Researcher: The target is a plant protein of the Core-2/I-branching beta-1,6-N-acetylglucosaminyltransferase family, possibly a single domain of it.

Its sequence is: MIEAERRLLANALMDFSNQRFVLLSEACIPLFNFSTIYAYLMNSTQSYIEAYDKDSPVGRGRYNEKMSPHITIDQWRKGSQWFEMDRELALEVVSDQFYFPLFQSYCANACYSDEHYLPTFVTMKFTPKNSNRTLTWVDWSRPGIHPVTYLRPLVTVEFLKALRHGSQCEYNGQSSNICYLFARKFSTDSLIRLLTFAPKVMYFNK

The starting 67-residue minibinder is: MKKESFLSLLIAKEPKNSDKKPVLSKILVADLSKPNFKVTDYKKSKNPFVKSKKEIFKELLSDAKES

Backbone model:
């Protein structure tokens, strides 16, 4: 997974005009139209990598002590796979020849390096330029390793409005209620329902 | 069960002229079904699910004139 992400970034960086990079899958949807997303990303002063320290089997329990002294357990972080980053951070990620091999060696199997590499790397090296949040909403309200997949009946106008405006966060040092630009995980049937509501929800409303 | 087969980057580009409209985002795709991940332009993807989602993404991401 993280190898594919690094390849995507490396290919994207070949065009010097490319400035902001959002990781998505076929199960992701945008919450705003392109003009809104573009302005939000291009005006942002930070990258969007979620990172936290969790004392649990899926957090600190995944740390391999052989990473010490280069990465200590106190530096070990977990976060959402779904990131957005600026060009400066993307260049640092694809050029990392020191920390990335440690993850290849000591976070190879049931470690999910795609949830640990970026959170750990950014926390050690880029904290002031990182927002410490993701732009992709994921419903983890169910216990387990899989997020909620939203089927057609669950995708309502009220649900989408809550995702677009229902949270509080910091954007460019200021309080904001626009915290997510994307959402995951949505079924094919939910996409049909979204197309029905798109003119009412996706329009920019001042 | 079904799991995601593709990763994509949505890319925001710096406009080459300050009075030009925002440049259309490019989408790069990695096919996770292959052990050696190959990165391709979204338009060149051969996955049927990506093609159907391409139409949906294009409609949702296109800047239709808002009223």
């Amino acid at each position: 997974m993280i190898e594919a992400e690094r390849r995507l970034l490396a290919n994207a960086l070949m065009d010097f005009s490319n400035q902001r990079f959002v990781l998505l899958s076929e199960a992701c949807i945008p919450l705003f139209n392109f003009s809104t997303i573009y302005a939000y990303l291009m005006n942002s002063t930070q990258s969007y990598i979620e990172a936290y320290d969790k004392d649990s089997p899926v957090g600190r329990g995944r740390y391999n002590e052989k990473m010490s002294p280069h990465i200590t357990i106190d530096q070990w972080r977990k976060g959402s796979q779904w990131f957005e980053m600026d060009r400066e951070l993307a260049l640092e990620v694809v050029s990392d020849q020191f920390y990335f091999p440690l993850f290849q060696s000591y976070c190879a199997n049931a470690c999910y390096s795609d949830e640990h590499y970026l959170p750990t790397f950014v926390t050690m090296k880029f904290t002031p330029k990182n927002s410490n949040r993701t732009l992709t909403w994921v419903d983890w309200s169910r216990p387990g390793i899989h997020p909620v997949t939203y089927l057609r009946p669950l995708v309502t106008v009220e649900f989408l409005k809550a995702l677009r405006h229902g949270s509080q966060c910091e954007y460019n040092g200021q309080s904001s209620n626009i915290c997510y630009l994307f959402a995951r995980k949505f079924s094919t049937d939910s996409l049909i329902r979204l197309l029905t509501f798109a003119p009412k929800v996706m329009y920019f409303n001042k | 069960m079904k799991k995601e087969s593709f990763l994509s980057l949505l890319i925001a580009k710096e406009p080459k002229n300050s009075d030009k409209k925002p440049v259309l985002s490019k989408i790069l795709v990695a096919d996770l079904s292959k052990p050696n991940f190959k990165v391709t332009d979204y338009k060149k993807s051969k996955n049927p699910f990506v093609k159907s989602k391409k139409e949906i993404f294009k409609e949702l991401l296109s800047d239709a004139k808002e009223s």

Where does it sit?

Modeller: Its first strand pairs with the target strand running from Gln19 to Leu24, and other parts of it meet the surrounding helices and loops. All the structures and binding effects here are computed predictions rather than measurements.

Researcher: How would replacing the binder's glutamate 14 with glutamine change the interaction?

Modeller: It likely wouldn't change predicted binding, so the starting design stays. Either loop residue touches target Gln19 and forms a backbone hydrogen bond with target Ser17, neither of which requires a charge.

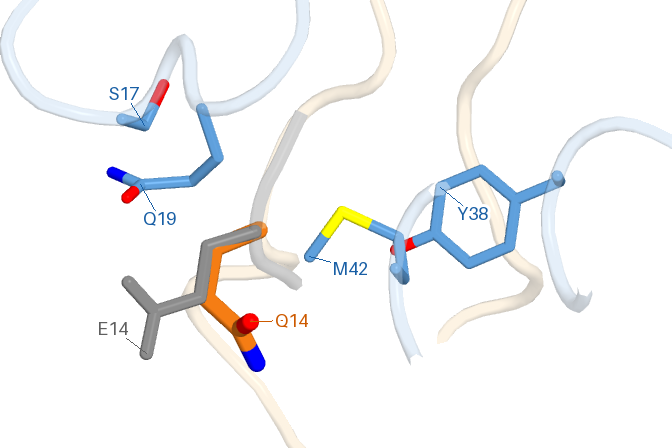
Glutamate 14 to glutamine, with the old side chain gray, the new one orange, and target Ser17, Gln19, Tyr38 and Met42 blue. These views use one predicted model apiece and draw its polar contacts as dashes; only those that persist from model to model count as bonds in the text.

Researcher: Does lysine 53 to phenylalanine weaken binding?

Modeller: No, it strengthens predicted binding, and this candidate becomes the best design so far. In the binder's helix, lysine touches target Glu26 and Leu191 and hydrogen-bonds to the Glu26 backbone. Phenylalanine instead rests against target Ser25, while binder Phe57 gains contact with target Leu24. The ring may seat the helix better.

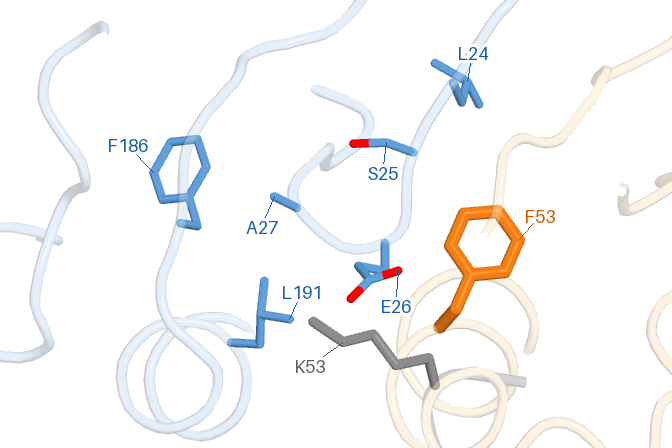
Lysine 53 to phenylalanine, with target Leu24, Ser25, Glu26 and Leu191.

Researcher: How would binding shift with alanine 64 to arginine?

Modeller: No shift is predicted, so alanine stays. This loop residue touches target Phe34, whereas arginine finds no lasting partner. That small contact appears dispensable.

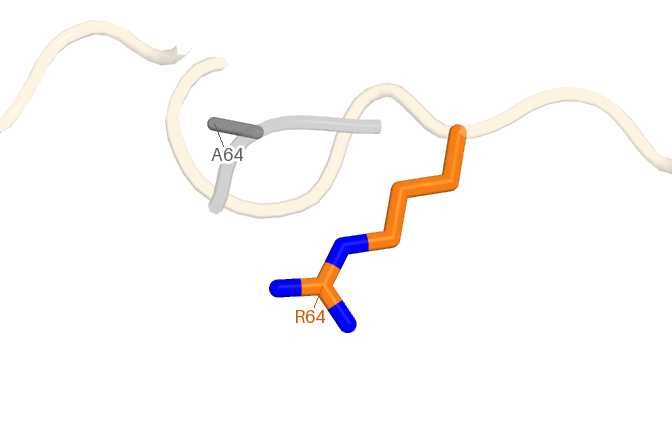
Alanine 64 to arginine, with the old binder overlaid on the new pose.

Researcher: What would serine 25 to glutamine do to the interaction?

Modeller: Modelled binding is about the same, and serine remains. On the binder's second strand, serine hydrogen-bonds to target Asn18, while glutamine makes no persistent contact. Small gains elsewhere may offset the loss.

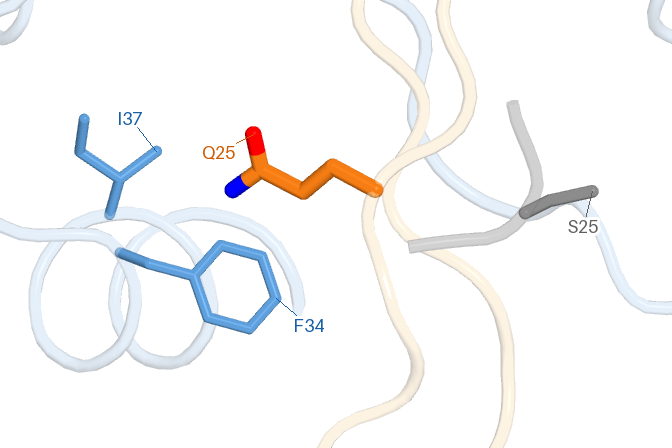
Serine 25 to glutamine, with the old binder overlaid on the new pose beside target Phe34 and Ile37.

Researcher: Does leucine 7 to alanine weaken binding?

Modeller: Yes, it is predicted to, so leucine stays. From the first strand, leucine reaches target Met1 and Trp82, but alanine reaches only Met1. A methyl group is probably too short to cover the tryptophan's nonpolar surface.

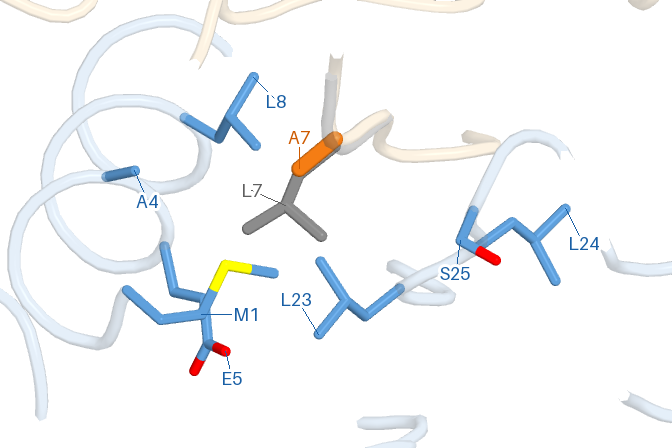
Leucine 7 to alanine, with target Met1, Leu8 and Leu23.

Researcher: How would binding respond to phenylalanine 53 to alanine?

Modeller: It is expected to weaken, so phenylalanine is retained. The contact with target Ser25 disappears, and alanine makes no stable substitute. Since phenylalanine also outperforms the long, flexible lysine, this helix position seems to suit a broad nonpolar side chain.

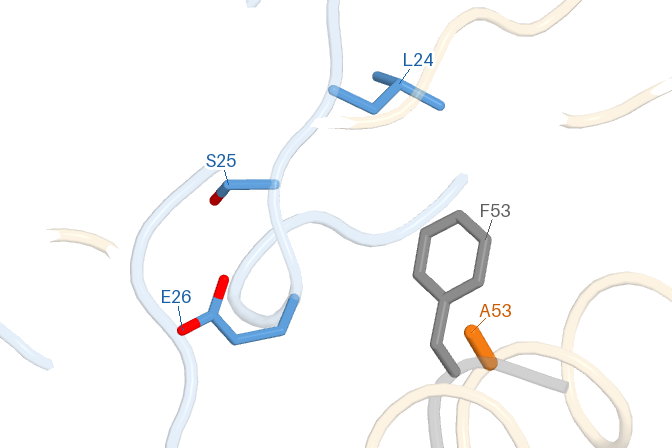
Phenylalanine 53 to alanine, with target Leu24, Ser25 and Glu26.

Researcher: How would phenylalanine 37 to aspartate change the interaction?

Modeller: Its computed strength hardly changes, and the replacement is set aside. Both loop residues touch target Ala4, and aspartate adds a salt bridge to target Arg7. The cost of drawing those charges away from water may cancel the benefit.

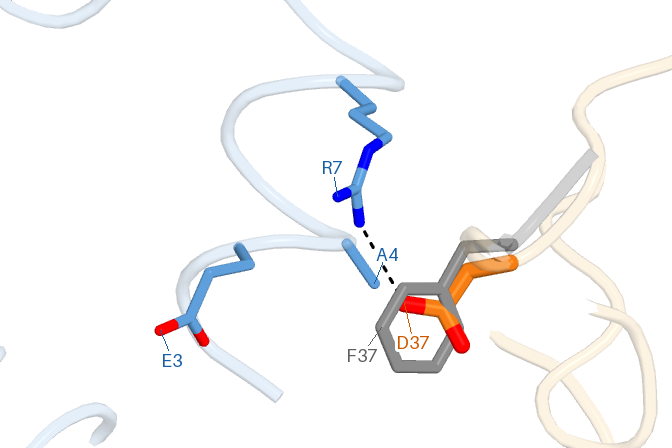
Phenylalanine 37 to aspartate, with target Glu3, Ala4 and Arg7.

Researcher: Is binding weakened by alanine 12 to leucine?

Modeller: No, it is predicted to strengthen, making this the best design so far. This first-strand position keeps its backbone hydrogen bonds to target Gln19 and Arg20, and its contacts with Arg20 and Tyr38. Leucine gives up target Met42 but reaches Phe34 and Leu41, probably filling hydrophobic space that alanine leaves open.

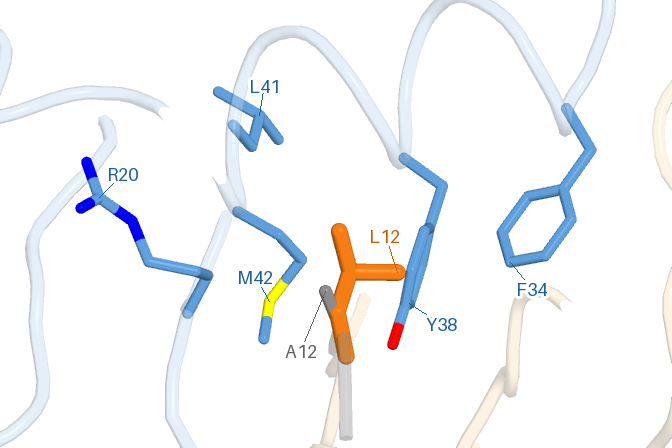
Alanine 12 to leucine, with target Arg20, Phe34, Tyr38, Leu41 and Met42.

Researcher: How would binding shift if the binder took on leucine 60 to phenylalanine?

Modeller: Predicted binding strengthens, and the replacement is carried forward. From the helix, leucine meets target Pro30, Asn33 and Phe34. Phenylalanine loses a backbone hydrogen bond to Phe34, but keeps those neighbours and adds target Phe32, Ile37 and Phe204. The larger ring seems to fit this aromatic, largely nonpolar patch more fully.

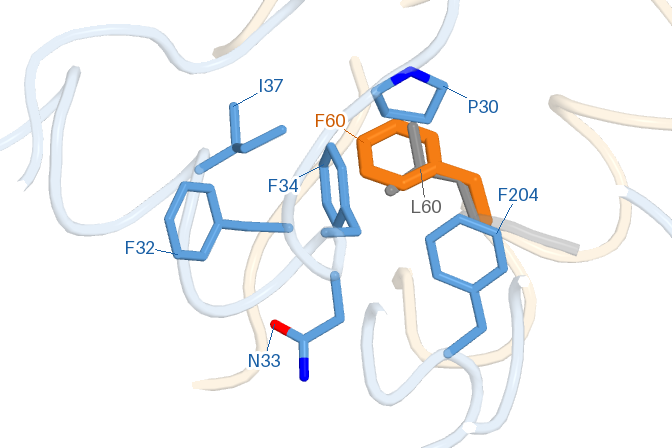
Leucine 60 to phenylalanine, with target Pro30, Phe32, Phe34, Ile37 and Phe204.

Researcher: How would phenylalanine 49 to lysine affect the interaction?

Modeller: The prediction is essentially unchanged, so phenylalanine stays. Either helix residue only grazes target Glu26, and lysine forms no salt bridge despite its complementary charge.

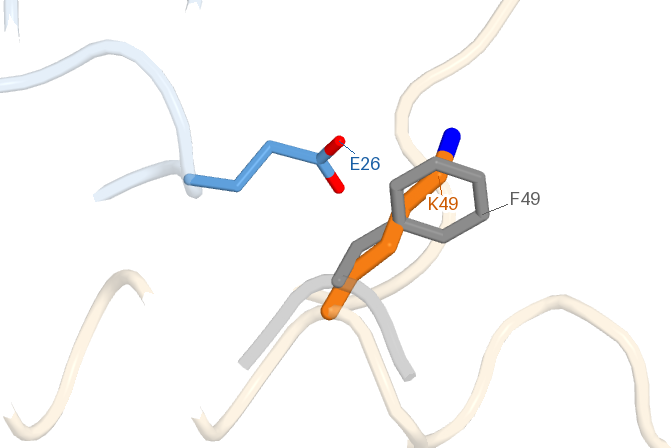
Phenylalanine 49 to lysine, with target Glu26.

Researcher: Does isoleucine 11 to aspartate weaken binding?

Modeller: Yes, modelled binding weakens, and the candidate is dropped. On the first strand, isoleucine lies against target Ala12, Asn18 and Phe21, while aspartate retains only Phe21. Binder Leu9 and Leu10 lose contacts too. Putting a charge against this mostly nonpolar surface is probably costly.

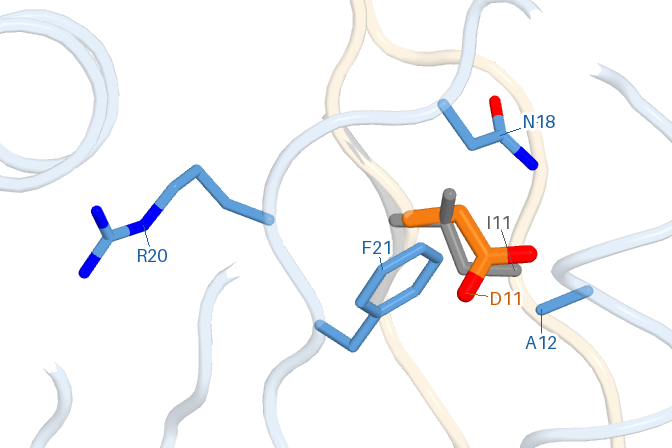
Isoleucine 11 to aspartate, with target Ala12, Asn18, Arg20 and Phe21.

Researcher: How would binding move with serine 8 to phenylalanine?

Modeller: It is expected to hold level, so serine remains. Both residues hydrogen-bond to target Leu24 through the first strand's backbone. Phenylalanine trades serine's additional hydrogen bond there for contact with target Leu24, Ser25 and Glu26, perhaps an even exchange.

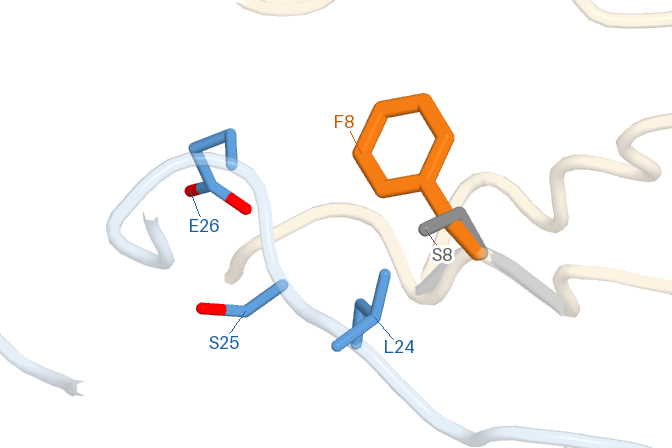
Serine 8 to phenylalanine, with target Leu24, Ser25 and Glu26.

Researcher: How would threonine 40 to glutamate change the interaction?

Modeller: No real change is predicted, and threonine stays. Neither residue, on the binder's third strand, consistently reaches the target.

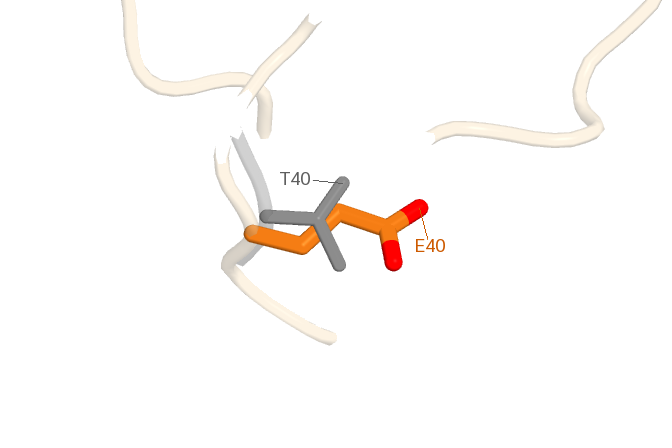
Threonine 40 to glutamate, in close-up.

Researcher: Does methionine 1 to valine loosen binding?

Modeller: No, computed binding looks unaffected, so methionine is kept. It touches target Tyr112 and His146, while valine settles against nothing. Contacts from a potentially mobile chain end may contribute little.

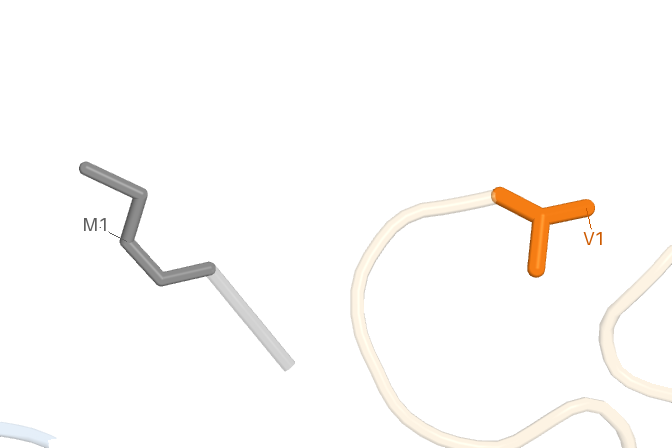
Methionine 1 to valine, with the old binder overlaid on the new pose.

Researcher: How would binding shift with lysine 3 to glutamate?

Modeller: It is predicted to stay about level, so lysine remains. In the opening loop, lysine only brushes target Glu26, whereas glutamate touches target His146 and forms a salt bridge with target Lys185. The contacts don't explain why this brings no gain.

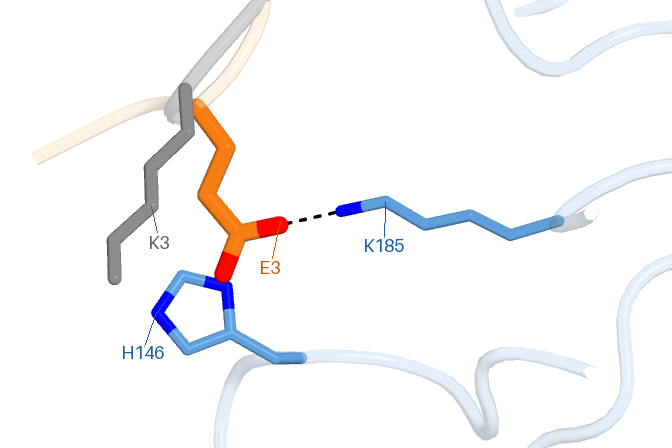
Lysine 3 to glutamate, with target His146 and Lys185.

Researcher: Which candidate is best overall?

Modeller: The one combining lysine 53 to phenylalanine, alanine 12 to leucine and leucine 60 to phenylalanine. Its predicted binding is far better than the starting design's, and its interface is modelled with confidence.

Its sequence is: MKKESFLSLLILKEPKNSDKKPVLSKILVADLSKPNFKVTDYKKSKNPFVKSFKEIFKEFLSDAKES

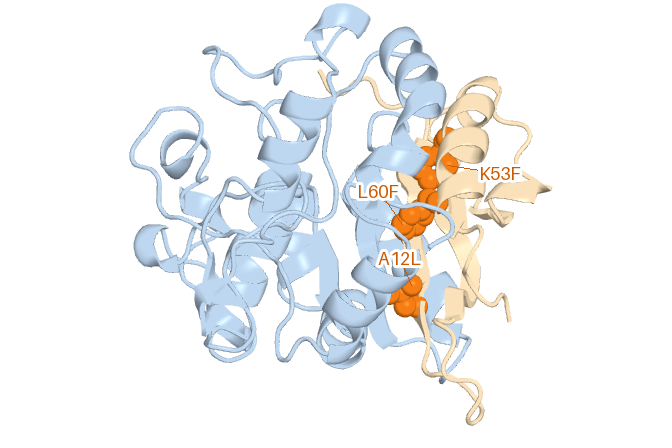
The final complex, with the target pale blue, the binder pale orange and the side chains that differ from the start as orange spheres.

Researcher: What does this target want from a binder?

Modeller: The predictions favor a strand that pairs with the target's backbone and carries sizeable nonpolar side chains: binder Leu7 toward target Trp82, binder Ile11 toward target Ala12 and Phe21, and binder Leu12 toward target Phe34, Tyr38 and Leu41. On the binder's helix, they favor phenylalanine at 60, in the patch around target Phe32, Ile37 and Phe204. They also favor it at 53, although that ring has no lasting target contact in the final model and may act indirectly.

They argue against shrinking binder positions 7, 12 or 53 to alanine, or placing aspartate at 11. New salt bridges from the loops bring no predicted gain, nor does a ring at 8, so extra bulk seems most useful where it meets the target's hydrophobic side chains.